A tyrosine on a beta strand was the only aromatic residue in the site we are about to explore, a surface otherwise rich in isoleucines and charged side chains. It belongs to our target, a bacterial SHSP domain-containing protein.

Here is the target sequence: MLDQNQIDKDQTDAPVDIFESGKKTRVIVELAGVNEEDIRIDLSEDILIISASRGNQSYYKDVKLPRPSEGISGKIYNNGVLEVTLN

And here is the starting antibody Fv: VH: QVQLQQSGAELAKPGASVNLSCKASGYTFTHPVTHWVKQRPGQGLEWIGYIYFRLGSVSYNQQFKDKATLTADKSSSTAYMQLSRLTYEDSSVYYCARPDDENLGAFWLMAVWGTGTTVTVSS VL: DVLMTQIPLSLPVSLGDQASISCRSSQNLLDFDGNLQAEWYLQKPGQSPKLLIYKDFNRVSGVPDRFSGSGSGTDFTLKISRVEAEDLGVYYCFQNLRRPKTFGSGTKLEIK

Structure prediction before any mutation:
């Protein structure tokens, strides 16, 4: 069970880089120490939510996109870095 | 016990505006999403939109974009909806709804609902 | 907008019957990861709606196991294996993938 303090603490300060090219947006997040299968990505318009578990800890990162997205078109996790491509 | 407490019934004239509130209590943490839903008497449910107050984003159902304005006050855990230029078609029960604290994998759910605020538009 | 069509609009039953409520969406509701973003709600008379089933037919904690969901990206069914008095009310399907989020028109489950 998460409490108010755990949600706030689980917001990581890890860098998020956002790149736009044409209609595509790429979001790059450092997310070390998780299994790829435990990564959840939720999108609603201009809000991207990335959640994961590491051991008994759950945390999430919300990302405001530069503009609303129609959907997720790619998800690659490699060497502790998550790349999400959005249209 | 997680609860959403909505403001009391509103009686208004055509052309007026009303402000509805939805205060969260009993939470162990404050989830940043609040949805609003309309239900006309004896009819179905219509999703109005949500506010994601941590990032200052709102999403509207297009049919309500010129009718409803969603805001929130983080410090009081209260979401607000203003309905403007009221007509008889705006007479409805208005619900707020939010995710619960225990299911991060379902971040956009309407898991907890308020009891509703009845708005009656009458001349 | 995604149109959610519910059938039937009214479902008279006797207590103990199996009930089945269908919902069809005008668009596929599978997200990128293949999860079905469809939900079921019950609204009992005089009460707020209550979430029963969400993403990929998961049952909300506390909802009896006589409630189950099944289906595909456009056609979903809610089944109640043995209807009890507390199950009576209006059932709504809901899609939570595409903007605007949309409800079905409702199915009233009532006693014959």
């Amino acid at each position: 069970m998460l409490d108010q303090n755990q949600i706030d603490k689980d917001q990581t300060d890890a860098p998020v880089d956002i790149f736009e090219s044409g209609k595509k947006t790429r979001v790059i997040v450092e997310l070390a120490g998780v299994n790829e299968e435990d990564i959840r990505i939720d999108l609603s318009e201009d809000i991207l939510i990335i959640s994961a578990s590491r051991g008994n800890q759950s945390y999430y990162k919300d990302v405001k996109l530069p503009r609303p997205s129609e959907g997720i078109s790619g998800k690659i996790y490699n060497n502790g870095v998550l790349e999400v491509t959005l249209n | 016990q997680v609860q959403l407490q909505q403001s009391g019934a509103e009686l208004a004239k055509p052309g007026a505006s009303v402000n509805l509130s939805c205060k969260a209590s009993g939470y162990t943490f404050t989830h940043p999403v609040t949805h609003w839903v309309k239900q006309r008497p004896g009819q179905g449910l219509e999703w109005i939109g949500y506010i994601y107050f941590r990032l200052g984003s709102v999403s509207y159902n297009q049919q309500f974009k010129d009718k409803a304005t969603l805001t929130a006050d983080k410090s009081s855990s209260t979401a607000y909806m203003q309905l403007s230029r009221l007509t008889y078609e705006d007479s409805s029960v208005y619900y707020c709804a939010r995710p619960d604290d225990e299911n991060l994998g379902a971040f956009w759910l309407m898991a907890v609902w308020g009891t509703g605020t009845t708005v009656t538009v009458s001349s | 907008d995604v149109l959610m069509t519910q059938i039937p609009l009214s479902l008279p039953v006797s207590l103990g019957d199996q009930a089945s409520i269908s919902c069809r969406s005008s668009q596929n509701l599978l997200d990128f990861d293949g999860n079905l973003q469809a939900e079921w709600y019950l609204q009992k008379p005089g009460q707020s709606p209550k979430l029963l089933i969400y993403k990929d037919f998961n049952r909300v904690s506390g909802v009896p196991d006589r409630f189950s969901g099944s289906g595909s990206g456009t056609d979903f069914t809610l089944k109640i294996s043995r209807v009890e008095a507390e199950d009576l009310g209006v059932y709504y399907c809901f899609q939570n993938l595409r903007r605007p989020k949309t409800f079905g028109s409702g199915t009233k489950l009532e006693i014959k």

Every structure and outcome you will meet was computed, and none was measured in a laboratory. Antibody residues carry HC for heavy chain or LC for light chain, numbered sequentially along each. Residues without a prefix are the target's, like that tyrosine, Y60.

At the start, the HC loops covered I47 and I49 and reached the polar residues around them, while the LC touched E45 and the stretch from I72 to K75. Each round mutated the best design so far and was compared with it.

We begin with HC L55A in CDR-H2 and HC F107S in CDR-H3, which together were predicted to weaken binding greatly. The leucine had rested against I47, D62 and K64, and the phenylalanine against I49 and Y60. With both shortened, no reliable pose emerged. Lost hydrophobic cover is a plausible cause, though we cannot apportion it.

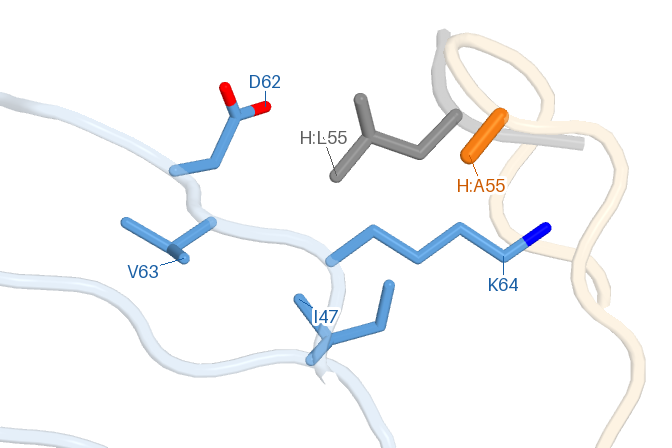
HC L55A, laid onto the earlier design's pose near I47, D62 and K64, with the old side chain gray, the new one orange and target residues blue. Dashes in these pictures mark polar contacts in a single prediction; the description keeps to bonds found in a majority of the models.

In round two, HC S59D in CDR-H2 lowered predicted affinity. The serine had hydrogen-bonded to E45. Aspartate put a negative charge beside that glutamate, so repulsion probably replaced a favorable contact.

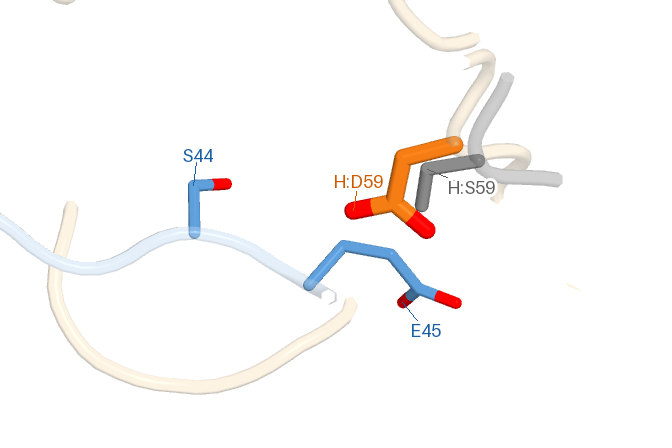
HC S59D beside target S44 and E45.

Round three tried HC L55F, and predicted affinity stayed about level. The ring kept the leucine's packing partners and added V63, but HC Y52 lost touch with I49 and HC S57 lost its hydrogen bond to D46. Gains and losses may have cancelled.

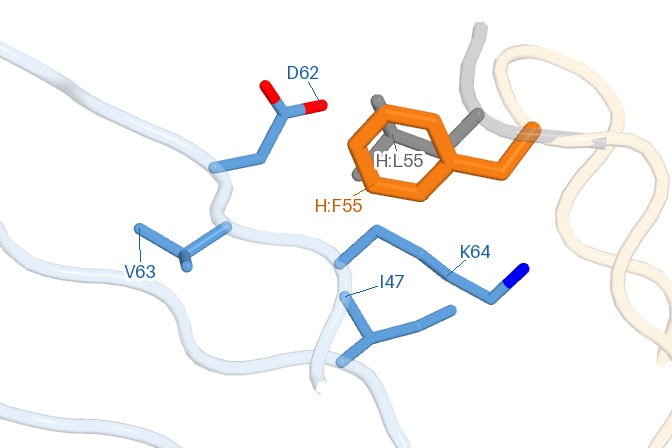
HC L55F with target I47, D62, V63 and K64.

Over in CDR-L3, LC R99W was expected to be a much weaker binder. Arginine had formed a salt bridge with E45, whereas the tryptophan variant could not be placed with confidence. A rigid, bulky ring seems a poor neighbor for this acidic loop.

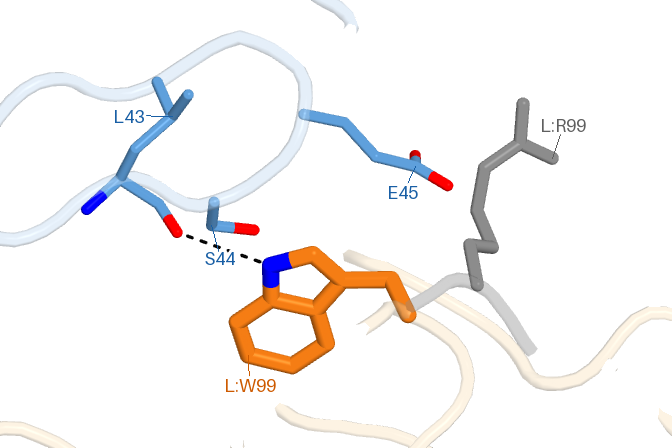
LC R99W near target L43, S44 and E45.

At the same position, LC R99S was predicted to strengthen binding, and it became the best design so far. Serine traded the salt bridge for a hydrogen bond to E45, and several HC contacts rearranged. So the positive charge appeared dispensable, and a compact hydrogen-bond donor may simply have fitted better.

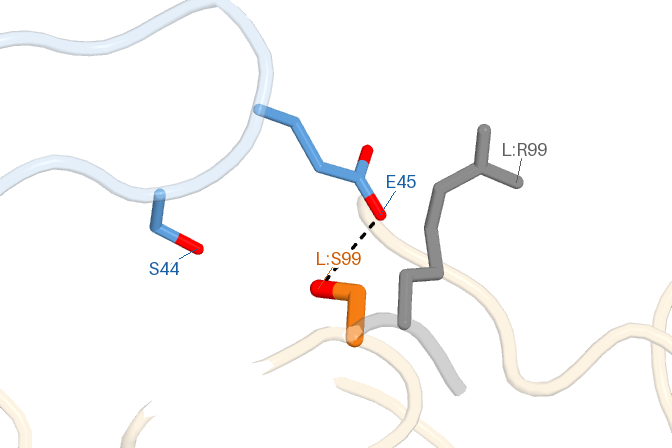
LC R99S next to target S44 and E45.

Round six brought LC D33F in CDR-L1, with little change in predicted affinity. A salt bridge to K75 gave way to packing against I41 and I72, and the pose moved. This looked like an even trade, and the mutation was set aside.

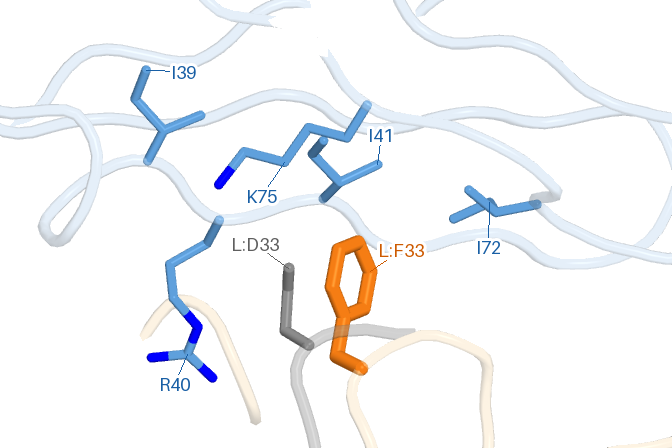
LC D33F among target I41, I72 and K75.

Back in CDR-H2, HC Y52N sharply lowered predicted affinity. Tyrosine had done two jobs, covering I47 and I49 while hydrogen-bonding to D62. Asparagine is polar but probably too short for either job, and no dependable pose was found.

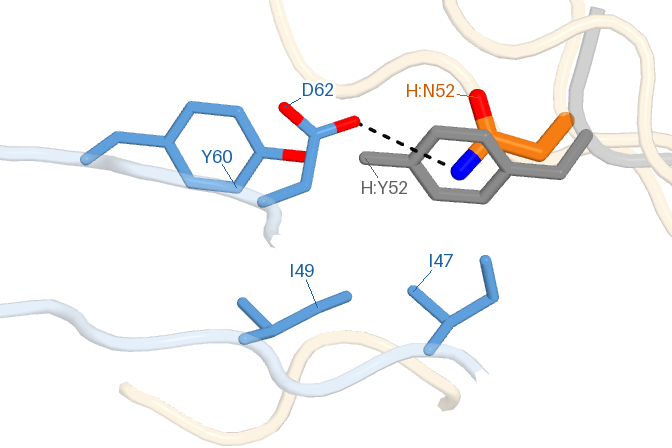
HC Y52N with target I47, I49, Y60 and D62.

What about the other tyrosine in that loop? HC Y50S was expected to be a far weaker binder. The tyrosine had leaned on S44 and hydrogen-bonded to it, and without it the model settled on no clear arrangement. Serine keeps a hydroxyl but presumably lacked the reach.

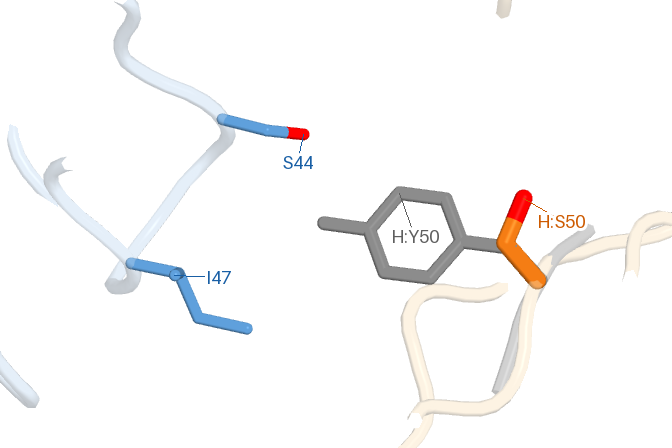
HC Y50S, laid onto the earlier design's pose near target S44 and I47.

Round nine combined HC Y52F with HC L104F in CDR-H3, and the pair was predicted to weaken binding severely. The first removed the hydroxyl that bonded to D62, and the second enlarged a leucine lying against S58, Y59 and Y60. The pose became uncertain, and either mutation could have been responsible.

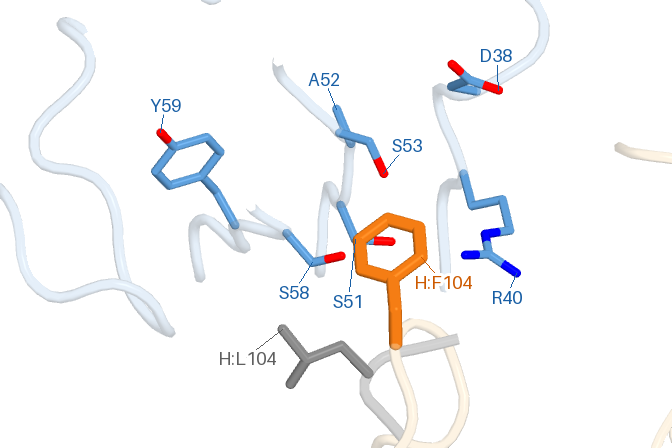
HC L104F, laid onto the earlier design's pose near target S51, S58 and Y59.

With HC R54Y in CDR-H2 and HC L104I, predicted affinity was lower. The arginine had touched Q11 and formed a salt bridge with D62, but tyrosine met only D10. The isoleucine held no lasting contact, and the antibody shifted. Both positions had lost their partners, so neither could be blamed alone.

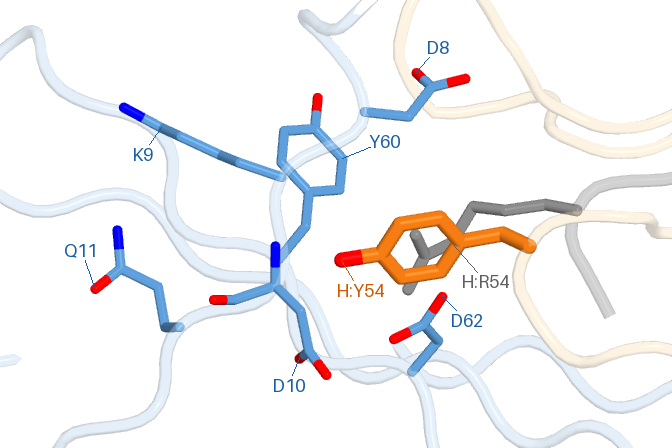
HC R54Y near target D10, Q11 and D62.

Pairing HC F107V with LC D33N left predicted affinity essentially unchanged. Valine kept I49 but lost Y60, which HC H31 picked up. Asparagine gave up the K75 salt bridge, touched R40 and hydrogen-bonded to the I41 backbone. The new contacts may have made up for the old, and the pair was not kept.

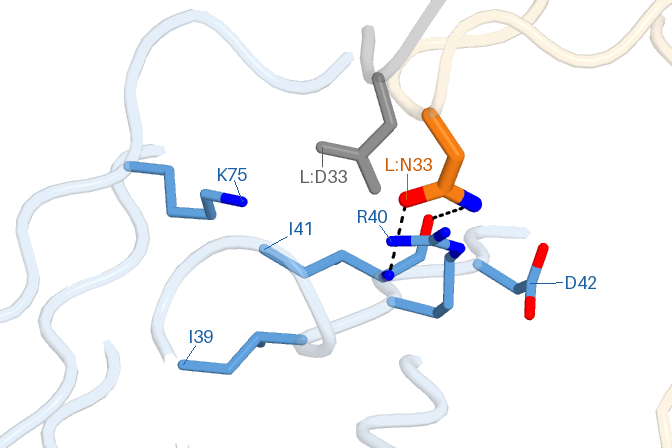
LC D33N with target R40, I41 and K75.

In round twelve, HC R54Q alone was expected to be a weaker binder. Glutamine only grazed Q11 and D62, and HC L104 also came away from the target. This was cleaner evidence that the arginine's charge and reach toward D62 mattered.

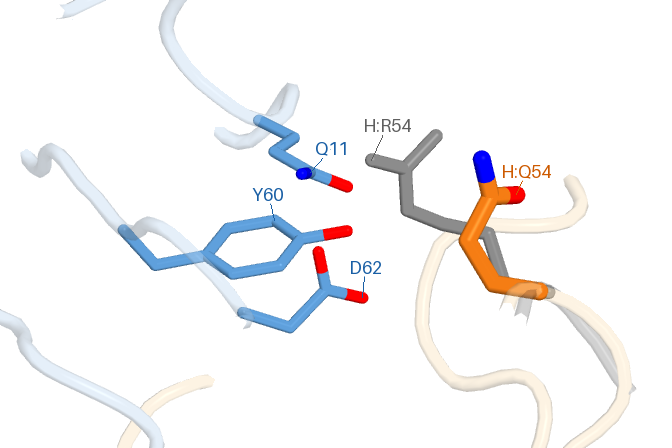
HC R54Q near target Q11, Y60 and D62.

Next came HC S59R with LC D33T, and predicted affinity was far lower. Arginine replaced the serine's hydrogen bond with salt bridges to E45 and D46, while threonine lost K75 and found no stable partner. The pose shifted too. These contacts do not readily explain so large a drop, but notice that new salt bridges guaranteed nothing.

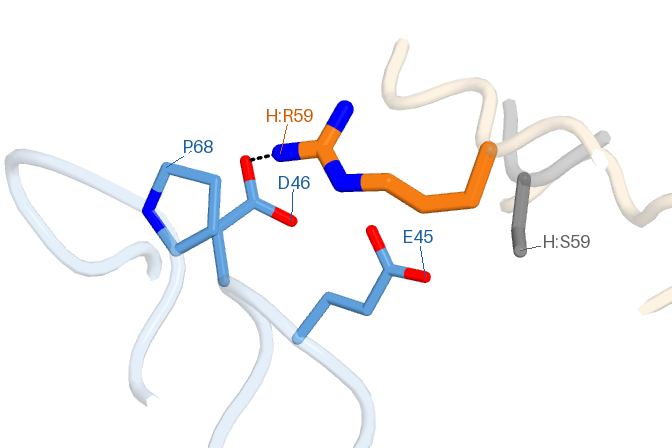
HC S59R beside target E45 and D46.

HC Y52W was predicted to weaken binding. Like tyrosine, tryptophan covered I47 and I49 and hydrogen-bonded to D62. However, the antibody moved and HC L104 lost its contacts, so the larger ring may have done the same jobs at the expense of overall fit.

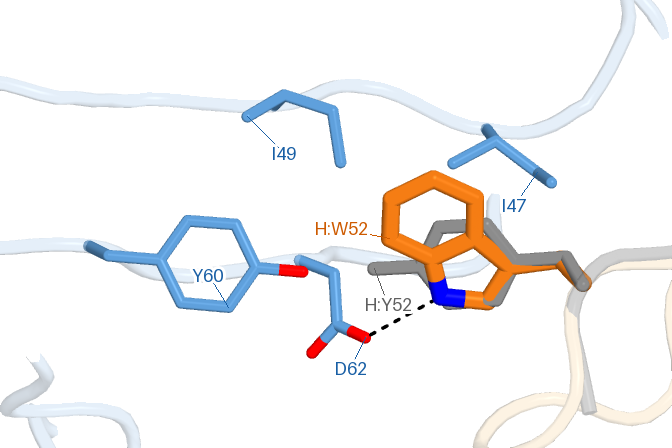
HC Y52W against target I47, I49 and D62.

Round fifteen turned to CDR-H3 with HC W108F, which was expected to be a stronger binder and was carried forward. Phenylalanine retained the tryptophan's packing on S44, I47 and I49, though its contact with D42 was less consistent. HC F107 gained S51, and HC L55 recovered a backbone hydrogen bond to K64. Perhaps the smaller ring let its neighbors settle.

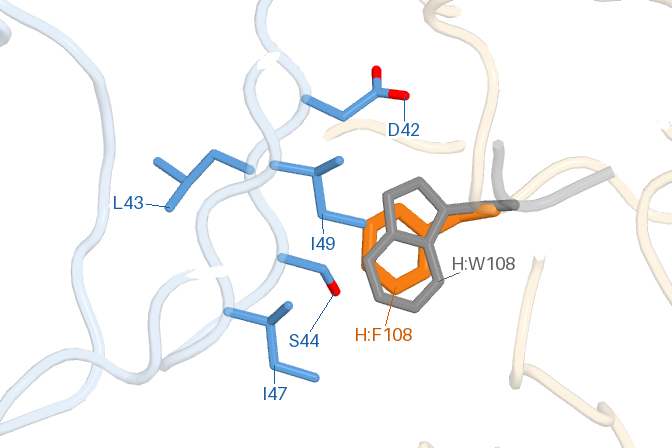
HC W108F with target D42, S44, I47 and I49.

Then LC D33F returned, accompanied by LC Q37K in the same loop. Predicted affinity was higher, and both joined the best design so far. Phenylalanine exchanged the K75 salt bridge for packing on I41, I72 and K75. Lysine formed a salt bridge with D42, where glutamine had made no lasting contact. It is tempting to credit the lysine, since LC D33F alone had been neutral, but that was in an earlier design, and LC Q37K was never tried alone.

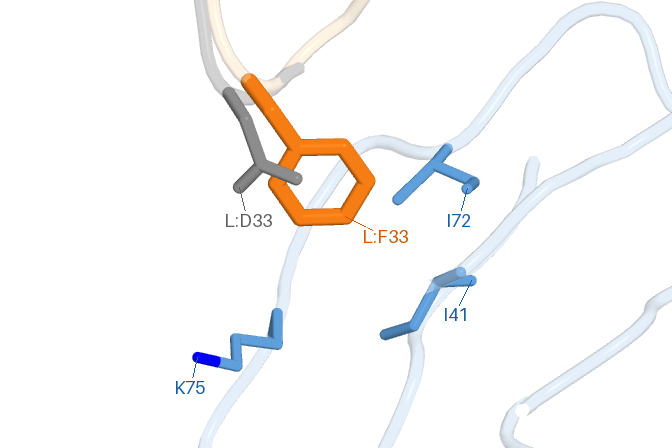
LC D33F against target I41, I72 and K75.

HC F108E was predicted to weaken binding drastically. Of the ring's partners, D42, S44, I47 and I49, glutamate kept only S44. The pose moved, and HC Y52 and HC L55 each lost an isoleucine contact. A carboxylate was probably ill suited to a hydrophobic patch bordered by an aspartate.

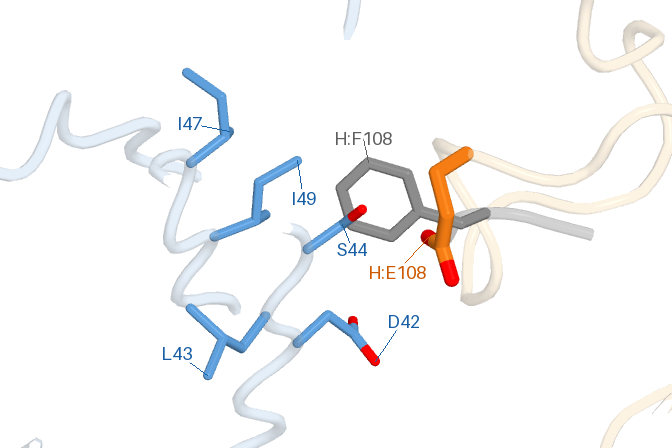
HC F108E near target D42, S44, I47 and I49.

In round eighteen, HC F29W in CDR-H1 and LC F32L in CDR-L1 gave lower predicted affinity. HC F29 had only brushed I7, and tryptophan made no persistent contact. LC F32 had lain along I72, S73 and G74, and leucine lost G74. A flat ring may suit that stretch better, although the two mutations were not separated.

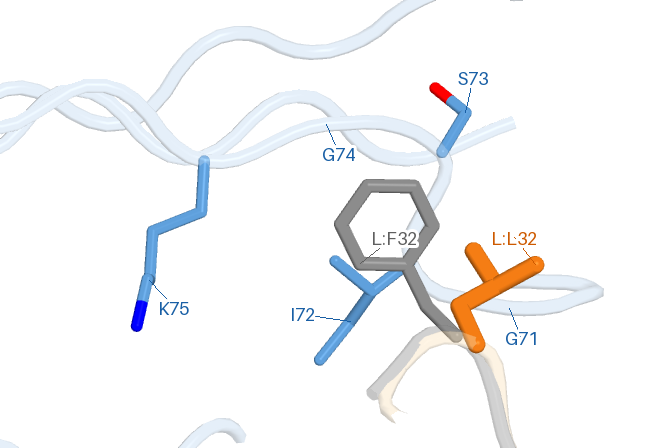
LC F32L along target I72, S73 and G74.

The best design overall therefore came from round sixteen, carrying HC W108F, LC D33F, LC Q37K and LC R99S. Its modelled interface was confident, and it was expected to be a much stronger binder than the start.

Here is its sequence: VH: QVQLQQSGAELAKPGASVNLSCKASGYTFTHPVTHWVKQRPGQGLEWIGYIYFRLGSVSYNQQFKDKATLTADKSSSTAYMQLSRLTYEDSSVYYCARPDDENLGAFFLMAVWGTGTTVTVSS VL: DVLMTQIPLSLPVSLGDQASISCRSSQNLLDFFGNLKAEWYLQKPGQSPKLLIYKDFNRVSGVPDRFSGSGSGTDFTLKISRVEAEDLGVYYCFQNLRSPKTFGSGTKLEIK

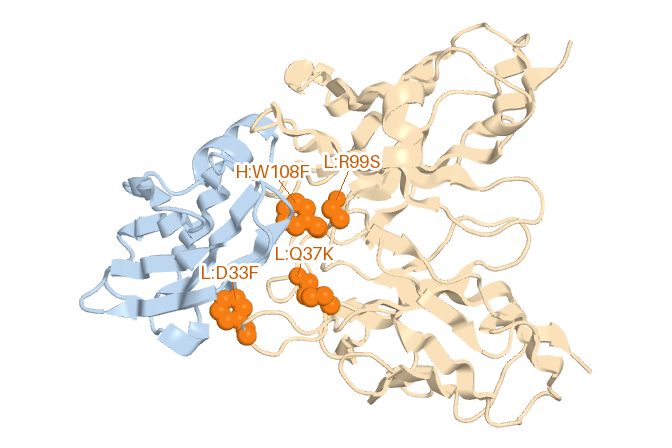
The whole final complex, with the target pale blue, the antibody pale orange and side chains that differ from the start as orange spheres.

So what did this target want? The predictions favored hydrophobic cover over I47 and I49, from tyrosine at HC 52, phenylalanine rather than tryptophan at HC 108, and sizeable nonpolar side chains at HC 55 and HC 107. Around that core, they favored tyrosine at HC 50 for S44, arginine at HC 54 for D62, and serines at HC 59 and LC 99 for E45. On the evidence of paired mutations only, they also favored phenylalanines at LC 32 and LC 33 near I72, with lysine at LC 37 facing D42.

They argued against replacing the CDR-H2 tyrosines with small residues, putting tryptophan at HC 52 or LC 99, and placing negative charge beside E45 or over the isoleucines. Above all, they favored side chains of the right size, since a salt bridge alone did not ensure higher predicted affinity.